Biochemist: The target is a transporter from Nautilia, possibly just one domain of it.

Target sequence: MNKLIGEITDIQSLERLNLIKCKVGSQTVNVLMLEMNIDMKPGKKAELLIKPTAVSISGERCSFENSLRGQISEINKGEILSSITVDVEGFEIECIMLSEYDNFEKNVFVMFKANDVAIGKVFE

Starting minibinder: SLKRLTIPELRILIEDAKFAIYVLKLERAEVPDGDKEEKKYYDDQIEDVKSKLKEIEEEFKKRLKEEANQ

Predicted starting complex, target first:
Amino acid sequence: MNKLIGEITDIQSLERLNLIKCKVGSQTVNVLMLEMNIDMKPGKKAELLIKPTAVSISGERCSFENSLRGQISEINKGEILSSITVDVEGFEIECIMLSEYDNFEKNVFVMFKANDVAIGKVFE
Amino acid sequence: SLKRLTIPELRILIEDAKFAIYVLKLERAEVPDGDKEEKKYYDDQIEDVKSKLKEIEEEFKKRLKEEANQ
Repeated sequence: MNKLIGEITDIQSLERLNLIKCKVGSQTVNVLMLEMNIDMKPGKKAELLIKPTAVSISGERCSFENSLRGQISEINKGEILSSITVDVEGFEIECIMLSEYDNFEKNVFVMFKANDVAIGKVFE
Repeated sequence: SLKRLTIPELRILIEDAKFAIYVLKLERAEVPDGDKEEKKYYDDQIEDVKSKLKEIEEEFKKRLKEEANQ
């Protein structure tokens, strides 16, 4: 499970549907989630959780709701699957992908959907 | 209330509620055995999300049935 720490900057709600924006360093993470019985407010820090299997990488930005600039720090190549680790704002993000996708420059975008992000803990 | 949400929005909430339960269970599993208060916090959150999921699933089924009867 990938973990990032972000600061909640905005919460937009329609009934039980929440769009939460979190600042991670200089970048923004969008979270689309069910309203929970947790006291979330702008200014609080939160744990952001993303499955390694839900992360894609690209040399260019696409229309993903989350597209974070980072640098590849490690590649563990298997026969079918590879694990690619990207440094994003001092956090290590693992992407699990097919091994045939192995031609990346060091600078990449880490991409995932807003509904693939969970909020774990919320801190003061 | 779920009345203002569309069918795609209800589908997203169902998927997110299931993911939230999974995450809450993982975090609960990391709680030290002696910390009963923190375990109860996660148990209460899981129960709350399960209750909300049930309500959302009922509304989703109702709207799919209404759409099929157009």

All structures and binding outcomes here are computed predictions, not measurements.

Is binding diminished in the p.Leu5Ile + p.Phe19Tyr + p.Leu24Pro + p.Glu30Arg variant?

Structural biologist: The binder's Leu5 rests on target Leu14 and Leu17, its Phe19 on target Lys51, Val117 and Ala118, and its Leu24 on target Met36. Its Glu30 grazes target Lys3. Yes, predicted binding is greatly diminished, and no reliable complex emerges. Proline may disrupt the first helix, but its effect isn't isolated. The starting design remains the parent.

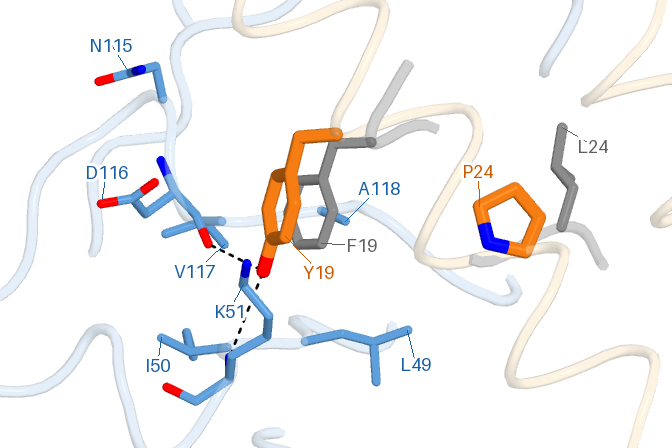
Binder p.Phe19Tyr + p.Leu24Pro near target Lys51, Val117 and Ala118, with old side chains gray, new ones orange and target residues blue. Here and below, any dashes link polar atoms that lie close in one sampled model; the description keeps to bonds found in a majority of the models.

Biochemist: Which direction does binding move with p.Asp16Leu + p.Glu27Asn + p.Asp48Ser + p.Val49Trp?

Structural biologist: Binder Asp16 touches target Met33 and hydrogen-bonds to the Leu34 backbone. Binder Glu27 meets target Gly120, while binder Asp48 and Val49 only skim the surface. Sharply downward, in the prediction. The binder cannot be placed with confidence, so contacts offer no explanation.

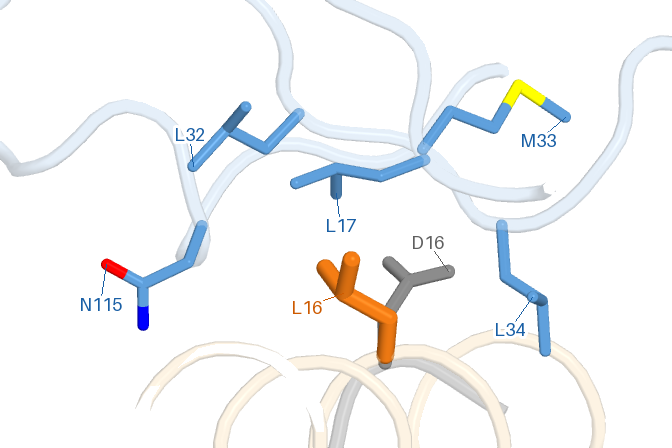
Binder p.Asp16Leu beside target Met33 and Leu34.

Biochemist: Is p.Leu5Phe alone a stronger binder, a weaker one, or no change?

Structural biologist: Leu5, in the binder's N-terminal loop, lies against target Leu14 and Leu17. A much weaker predicted binder, without a dependable binding orientation. The aromatic ring may be too bulky there.

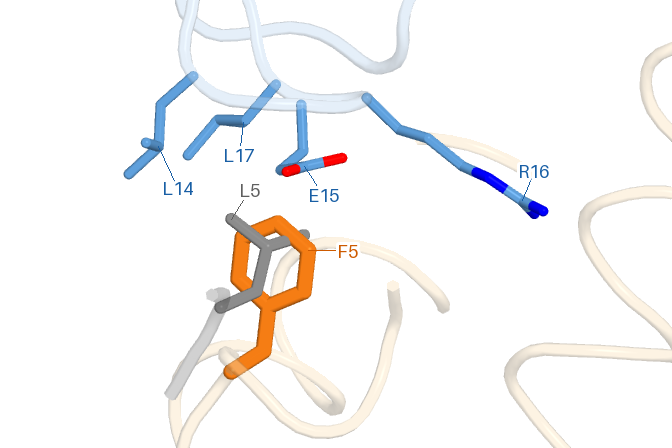
Binder p.Leu5Phe beside target Leu14 and Leu17.

Biochemist: Can p.Asp16Thr out-bind the parent?

Structural biologist: Asp16, on the binder's first helix, contacts target Met33 and the Leu34 backbone. Yes, it is predicted to. Threonine keeps that packing and hydrogen bond and adds target Asn115, while binder Phe19 gains target Asp116. It probably supplies the bond without the cost of burying a charge. This becomes the parent.

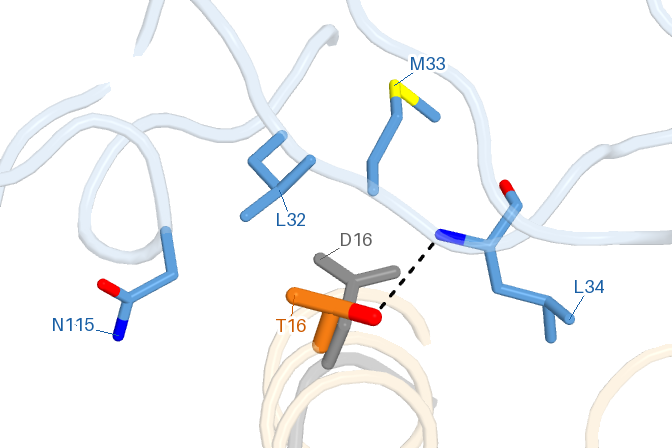
Binder p.Asp16Thr among target Met33, Leu34 and Asn115.

Biochemist: Does p.Glu27Tyr diminish binding?

Structural biologist: Binder Glu27, further along that helix, touches target Gly120 and forms a salt bridge with Lys121, but sits near the target's negative Glu47. No, modelled binding is enhanced. Tyrosine hydrogen-bonds to Glu47 and lies against it and target Leu49, Gly120 and Lys121. Less repulsion and broader packing likely outweigh the lost bridge. The parent now carries Thr16 and Tyr27.

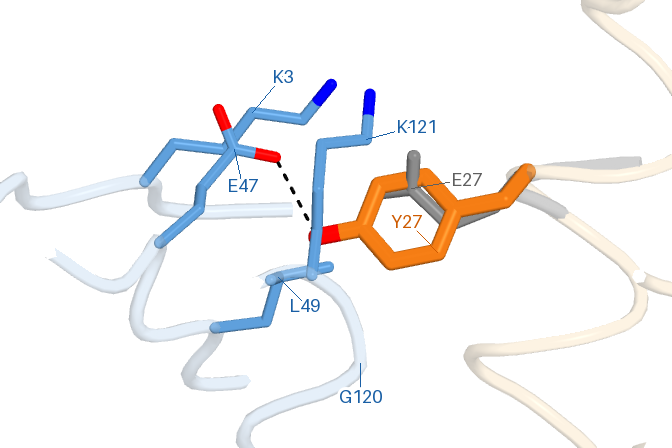
Binder p.Glu27Tyr among target Glu47, Leu49, Gly120 and Lys121.

Biochemist: Which way does p.Leu5Trp move binding?

Structural biologist: In this parent, Leu5 touches target Leu14. Steeply downward, by the prediction. Tryptophan reaches target Leu17 too, but binder Ser1, Leu2 and Lys3 lose their hydrogen bonds to target Glu15. The large ring seems to displace the loop.

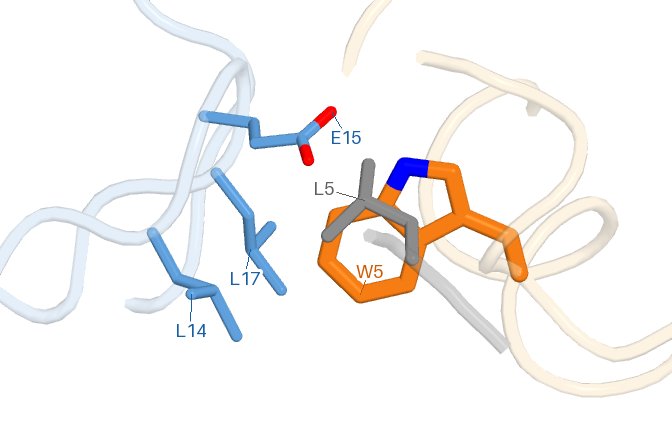
Binder p.Leu5Trp near target Leu14, Glu15 and Leu17.

Biochemist: How would you sort p.Lys3Arg: stronger, weaker or unchanged?

Structural biologist: Binder Lys3 makes a backbone hydrogen bond to target Glu15. Unchanged in predicted binding, so the parent stays. Arginine only brushes Glu15, suggesting that this particular bond is dispensable.

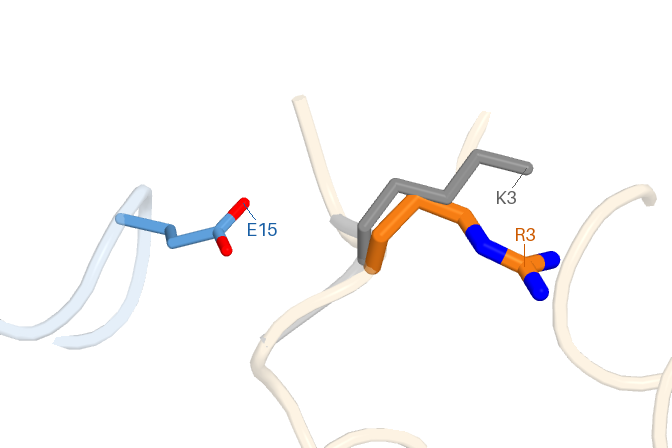
Binder p.Lys3Arg beside target Glu15.

Biochemist: Can p.Ser1Arg + p.Ile12Leu + p.Tyr22Phe + p.Val23Gln beat the parent?

Structural biologist: The binder's Ser1 hydrogen-bonds to target Glu15. Its Ile12 meets target Leu32 and Asn115, its Tyr22 target Met1 and Lys51, and its Val23 target Leu49. No, it is predicted to fall far short. Arginine loses the hydrogen bond, phenylalanine loses Met1, and glutamine puts a polar group against hydrophobic Leu49. Any of these could contribute.

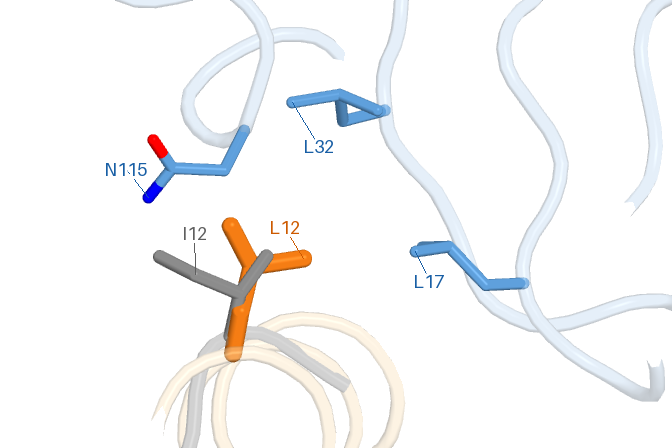
Binder p.Ile12Leu near target Leu17, Leu32 and Asn115.

Biochemist: Is binding reduced with p.Glu55Lys?

Structural biologist: Glu55, on the binder's second helix, forms a salt bridge with target Arg16. No, computed binding is about the same, and the parent stays. The new lysine finds no lasting contact, while binder Lys52 settles against Arg16 despite their like charges. The bridge apparently adds little.

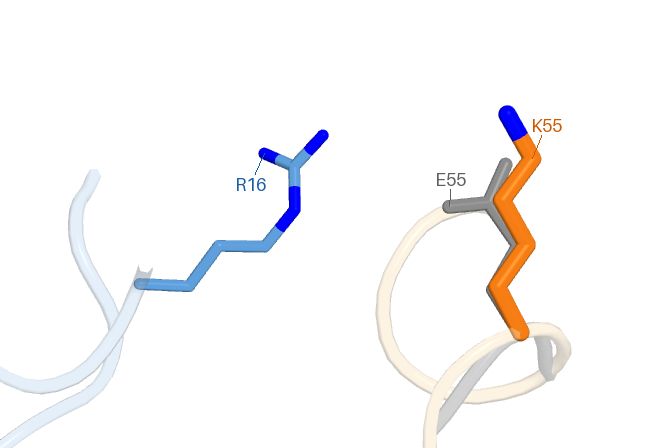
Binder p.Glu55Lys beside target Arg16.

Biochemist: Where does binding go with p.Leu2Tyr + p.Tyr27Lys + p.Tyr42Gln + p.Gln45Val?

Structural biologist: The binder's Leu2 contacts target Glu15 and Arg16, and its Tyr27 covers the patch around target Glu47, whose edge its Tyr42 grazes. Its Gln45 hydrogen-bonds to the target's Asn37 backbone. Downward, as modelled. Binder Lys27 pairs with Glu47 but nears the target's positive Lys3 and gives up Leu49 and Lys121. Valine trades the Asn37 bond for contact with target Ile38. These changes may outweigh binder Tyr2's new hydrogen bond to Arg16.

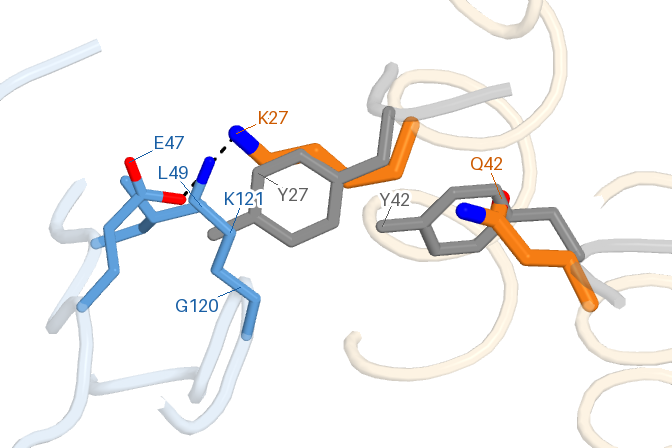
Binder p.Tyr27Lys + p.Tyr42Gln near target Glu47, Leu49 and Lys121.

Biochemist: Which bin takes p.Lys52Tyr: stronger, weaker or no change?

Structural biologist: Lys52, on the binder's second helix, leans on target Leu34 and hydrogen-bonds to the Glu35 backbone. No appreciable change is predicted, so lysine stays. Tyrosine loses that bond but keeps Leu34 and adds target Arg16, while the binder's loop contacts rearrange. Gains and losses plausibly cancel.

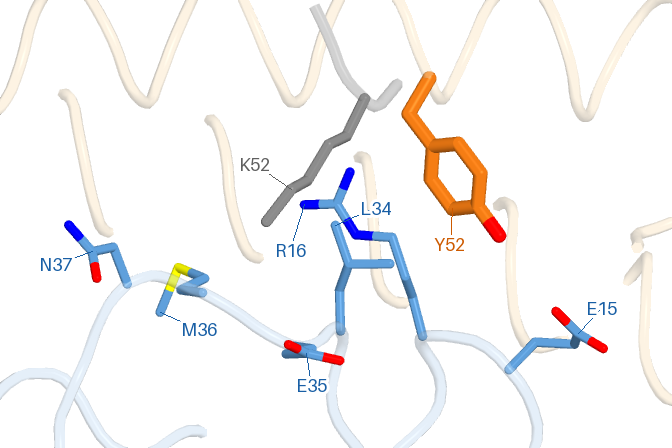
Binder p.Lys52Tyr near target Arg16, Leu34 and Glu35.

Biochemist: Can p.Leu5Phe, made in the current parent, out-bind it?

Structural biologist: Binder Leu5 still rests on target Leu14. No, predicted binding falls short. Phenylalanine also touches target Glu15 and Leu17, but binder Leu2 and Lys3 lose their backbone bonds to Glu15, and binder Ser1 switches to a backbone bond. As with tryptophan, extra packing seems to distort the loop.

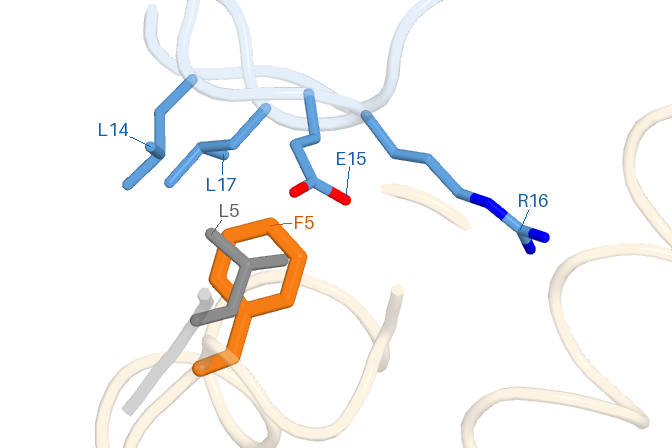
Binder p.Leu5Phe near target Leu14, Glu15 and Leu17.

Biochemist: Is binding diminished by p.Ile12Leu alone?

Structural biologist: Ile12, on the binder's first helix, touches target Leu32 and Asn115. No, it is essentially undiminished in the prediction, and the parent stays. Leucine keeps both contacts, so the earlier variant containing it probably suffered from its other substitutions.

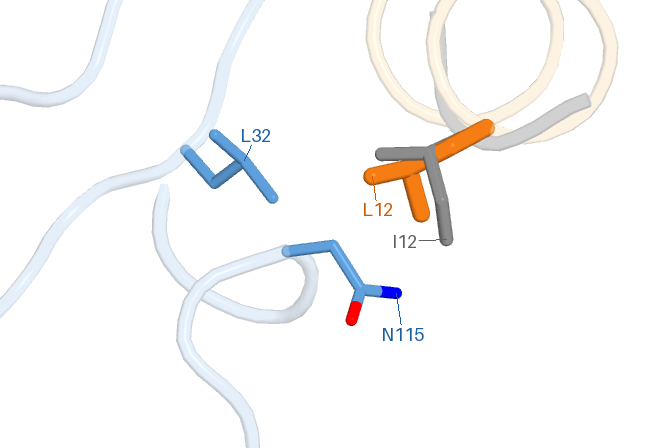
Binder p.Ile12Leu beside target Leu32 and Asn115.

Biochemist: Which direction does binding take with p.Glu9Asp + p.Glu15Tyr + p.Tyr22Glu + p.Glu58Ile?

Structural biologist: The binder's Glu9 touches target Leu17, and its Tyr22 target Met1 and Lys51. Its own Glu15 and Glu58 have no stable target contact. Upward, as computed, making this the parent. Binder Tyr15 lies against target Asn115 and Asp116, hydrogen-bonding to the latter, and binder Glu22 forms a salt bridge with Lys51. Aspartate keeps Leu17, and isoleucine remains unengaged. The added packing and charge pairing are plausible causes, but no substitution can be credited individually.

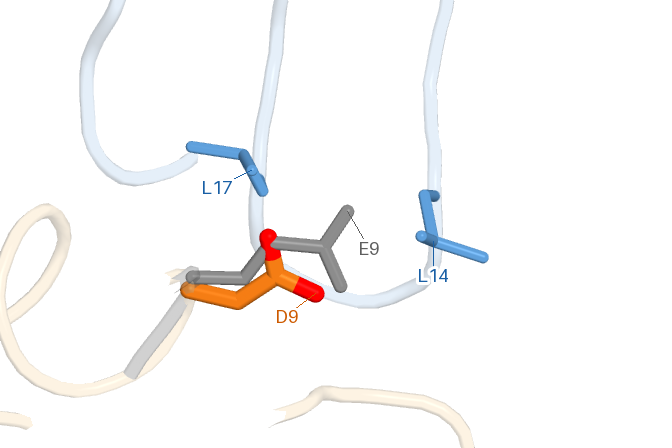
Binder p.Glu9Asp near target Leu14 and Leu17.

Biochemist: Sort p.Arg4His + p.Leu13Val + p.Tyr41Ser + p.Lys52Arg: stronger, weaker or unchanged?

Structural biologist: The binder's Arg4 contacts target Leu14 and Glu15, its Leu13 target Leu17 and Leu34, and its Lys52 target Leu34 and Glu35. Its Tyr41 skims target Asn37 and Ile38. A weaker predicted binder. Valine keeps its partners, but histidine loses Leu14, arginine loses Leu34, and binder Gln45 releases Asn37. Those losses may share the blame.

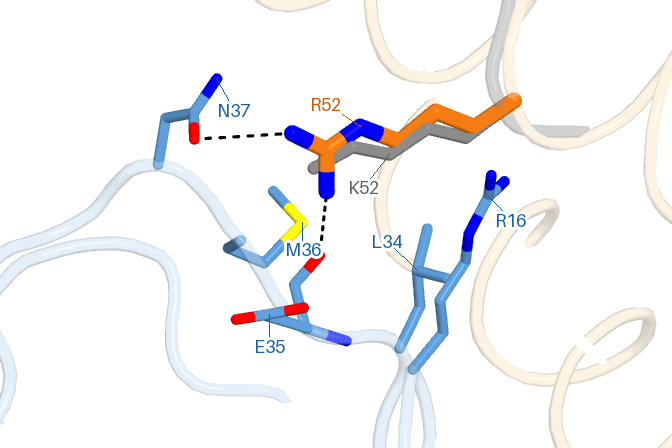
Binder p.Lys52Arg near target Leu34, Glu35 and Asn37.

Biochemist: Can p.Leu5Met + p.Ile12Met + p.Gln45Thr + p.Lys52Asp out-bind the parent?

Structural biologist: Here the binder's Leu5 touches target Leu14 and Glu15, and its Ile12 target Asn115. Its Gln45 and Lys52 bond to the target backbone at Asn37 and Glu35, respectively. No, it is expected to fall short. Both bonds disappear, perhaps because the replacements are too short, as does packing by binder positions 5 and 52 on target Leu14 and Leu34. A salt bridge from binder Asp52 to target Arg16 apparently cannot compensate.

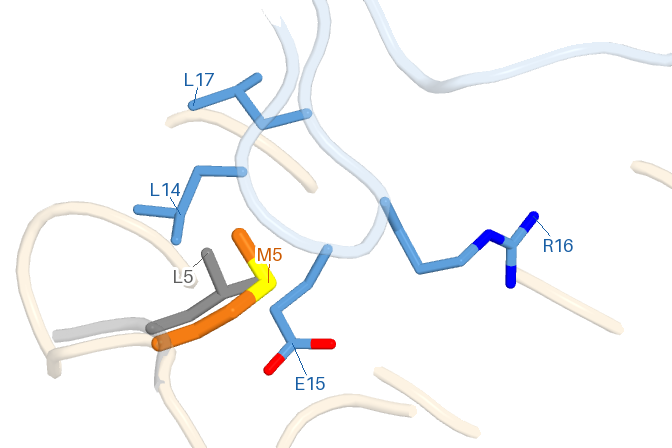
Binder p.Leu5Met near target Leu14, Glu15 and Leu17.

Biochemist: Does p.Lys52Trp diminish binding?

Structural biologist: Binder Lys52 holds target Leu34 and the Glu35 backbone. Yes, predicted binding is diminished. Tryptophan abandons both for target Arg16, and binder Lys3 loses its bond to target Glu15. Since tyrosine kept Leu34 and was tolerated, that packing may matter more than the Glu35 bond.

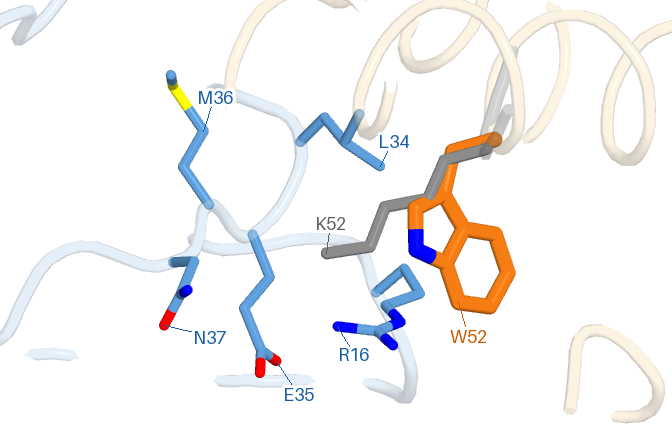
Binder p.Lys52Trp near target Arg16, Leu34 and Glu35.

Biochemist: Which design comes out best overall?

Structural biologist: The one carrying p.Glu9Asp + p.Glu15Tyr + p.Asp16Thr + p.Tyr22Glu + p.Glu27Tyr + p.Glu58Ile. It is predicted to bind far better than the starting design, with a confidently modelled interface.

Its sequence: SLKRLTIPDLRILIYTAKFAIEVLKLYRAEVPDGDKEEKKYYDDQIEDVKSKLKEIEIEFKKRLKEEANQ

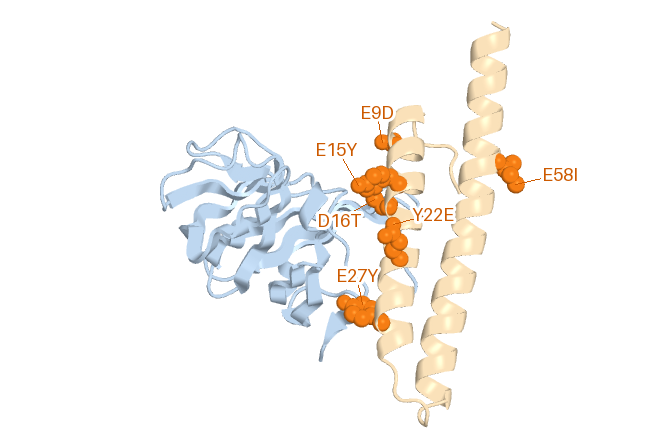
The final complex, with the target pale blue, the binder pale orange and the substituted side chains as orange spheres.

Biochemist: What does this target want from a binder?

Structural biologist: The predictions favor an interface carried mainly by the binder's first helix. The clearest preferences are threonine at 16, a small, neutral partner for the target's Leu34 backbone, and tyrosine at 27, packing broadly while bonding to target Glu47. Hydrophobic side chains at binder positions 12, 13, 19, 23 and 24 cover the neighboring surface. Binder Tyr15 and Glu22, facing target Asp116 and Lys51, are supported only as part of a group.

In the binder's loop, the predictions favor leucine at 5, with the preceding residues hydrogen-bonded to target Glu15. On its second helix, they more tentatively favor Gln45 and a side chain at 52 that reaches target Leu34. They argue against bulky aromatics at 5, tryptophan at 52, and negative charge at 16 or 27.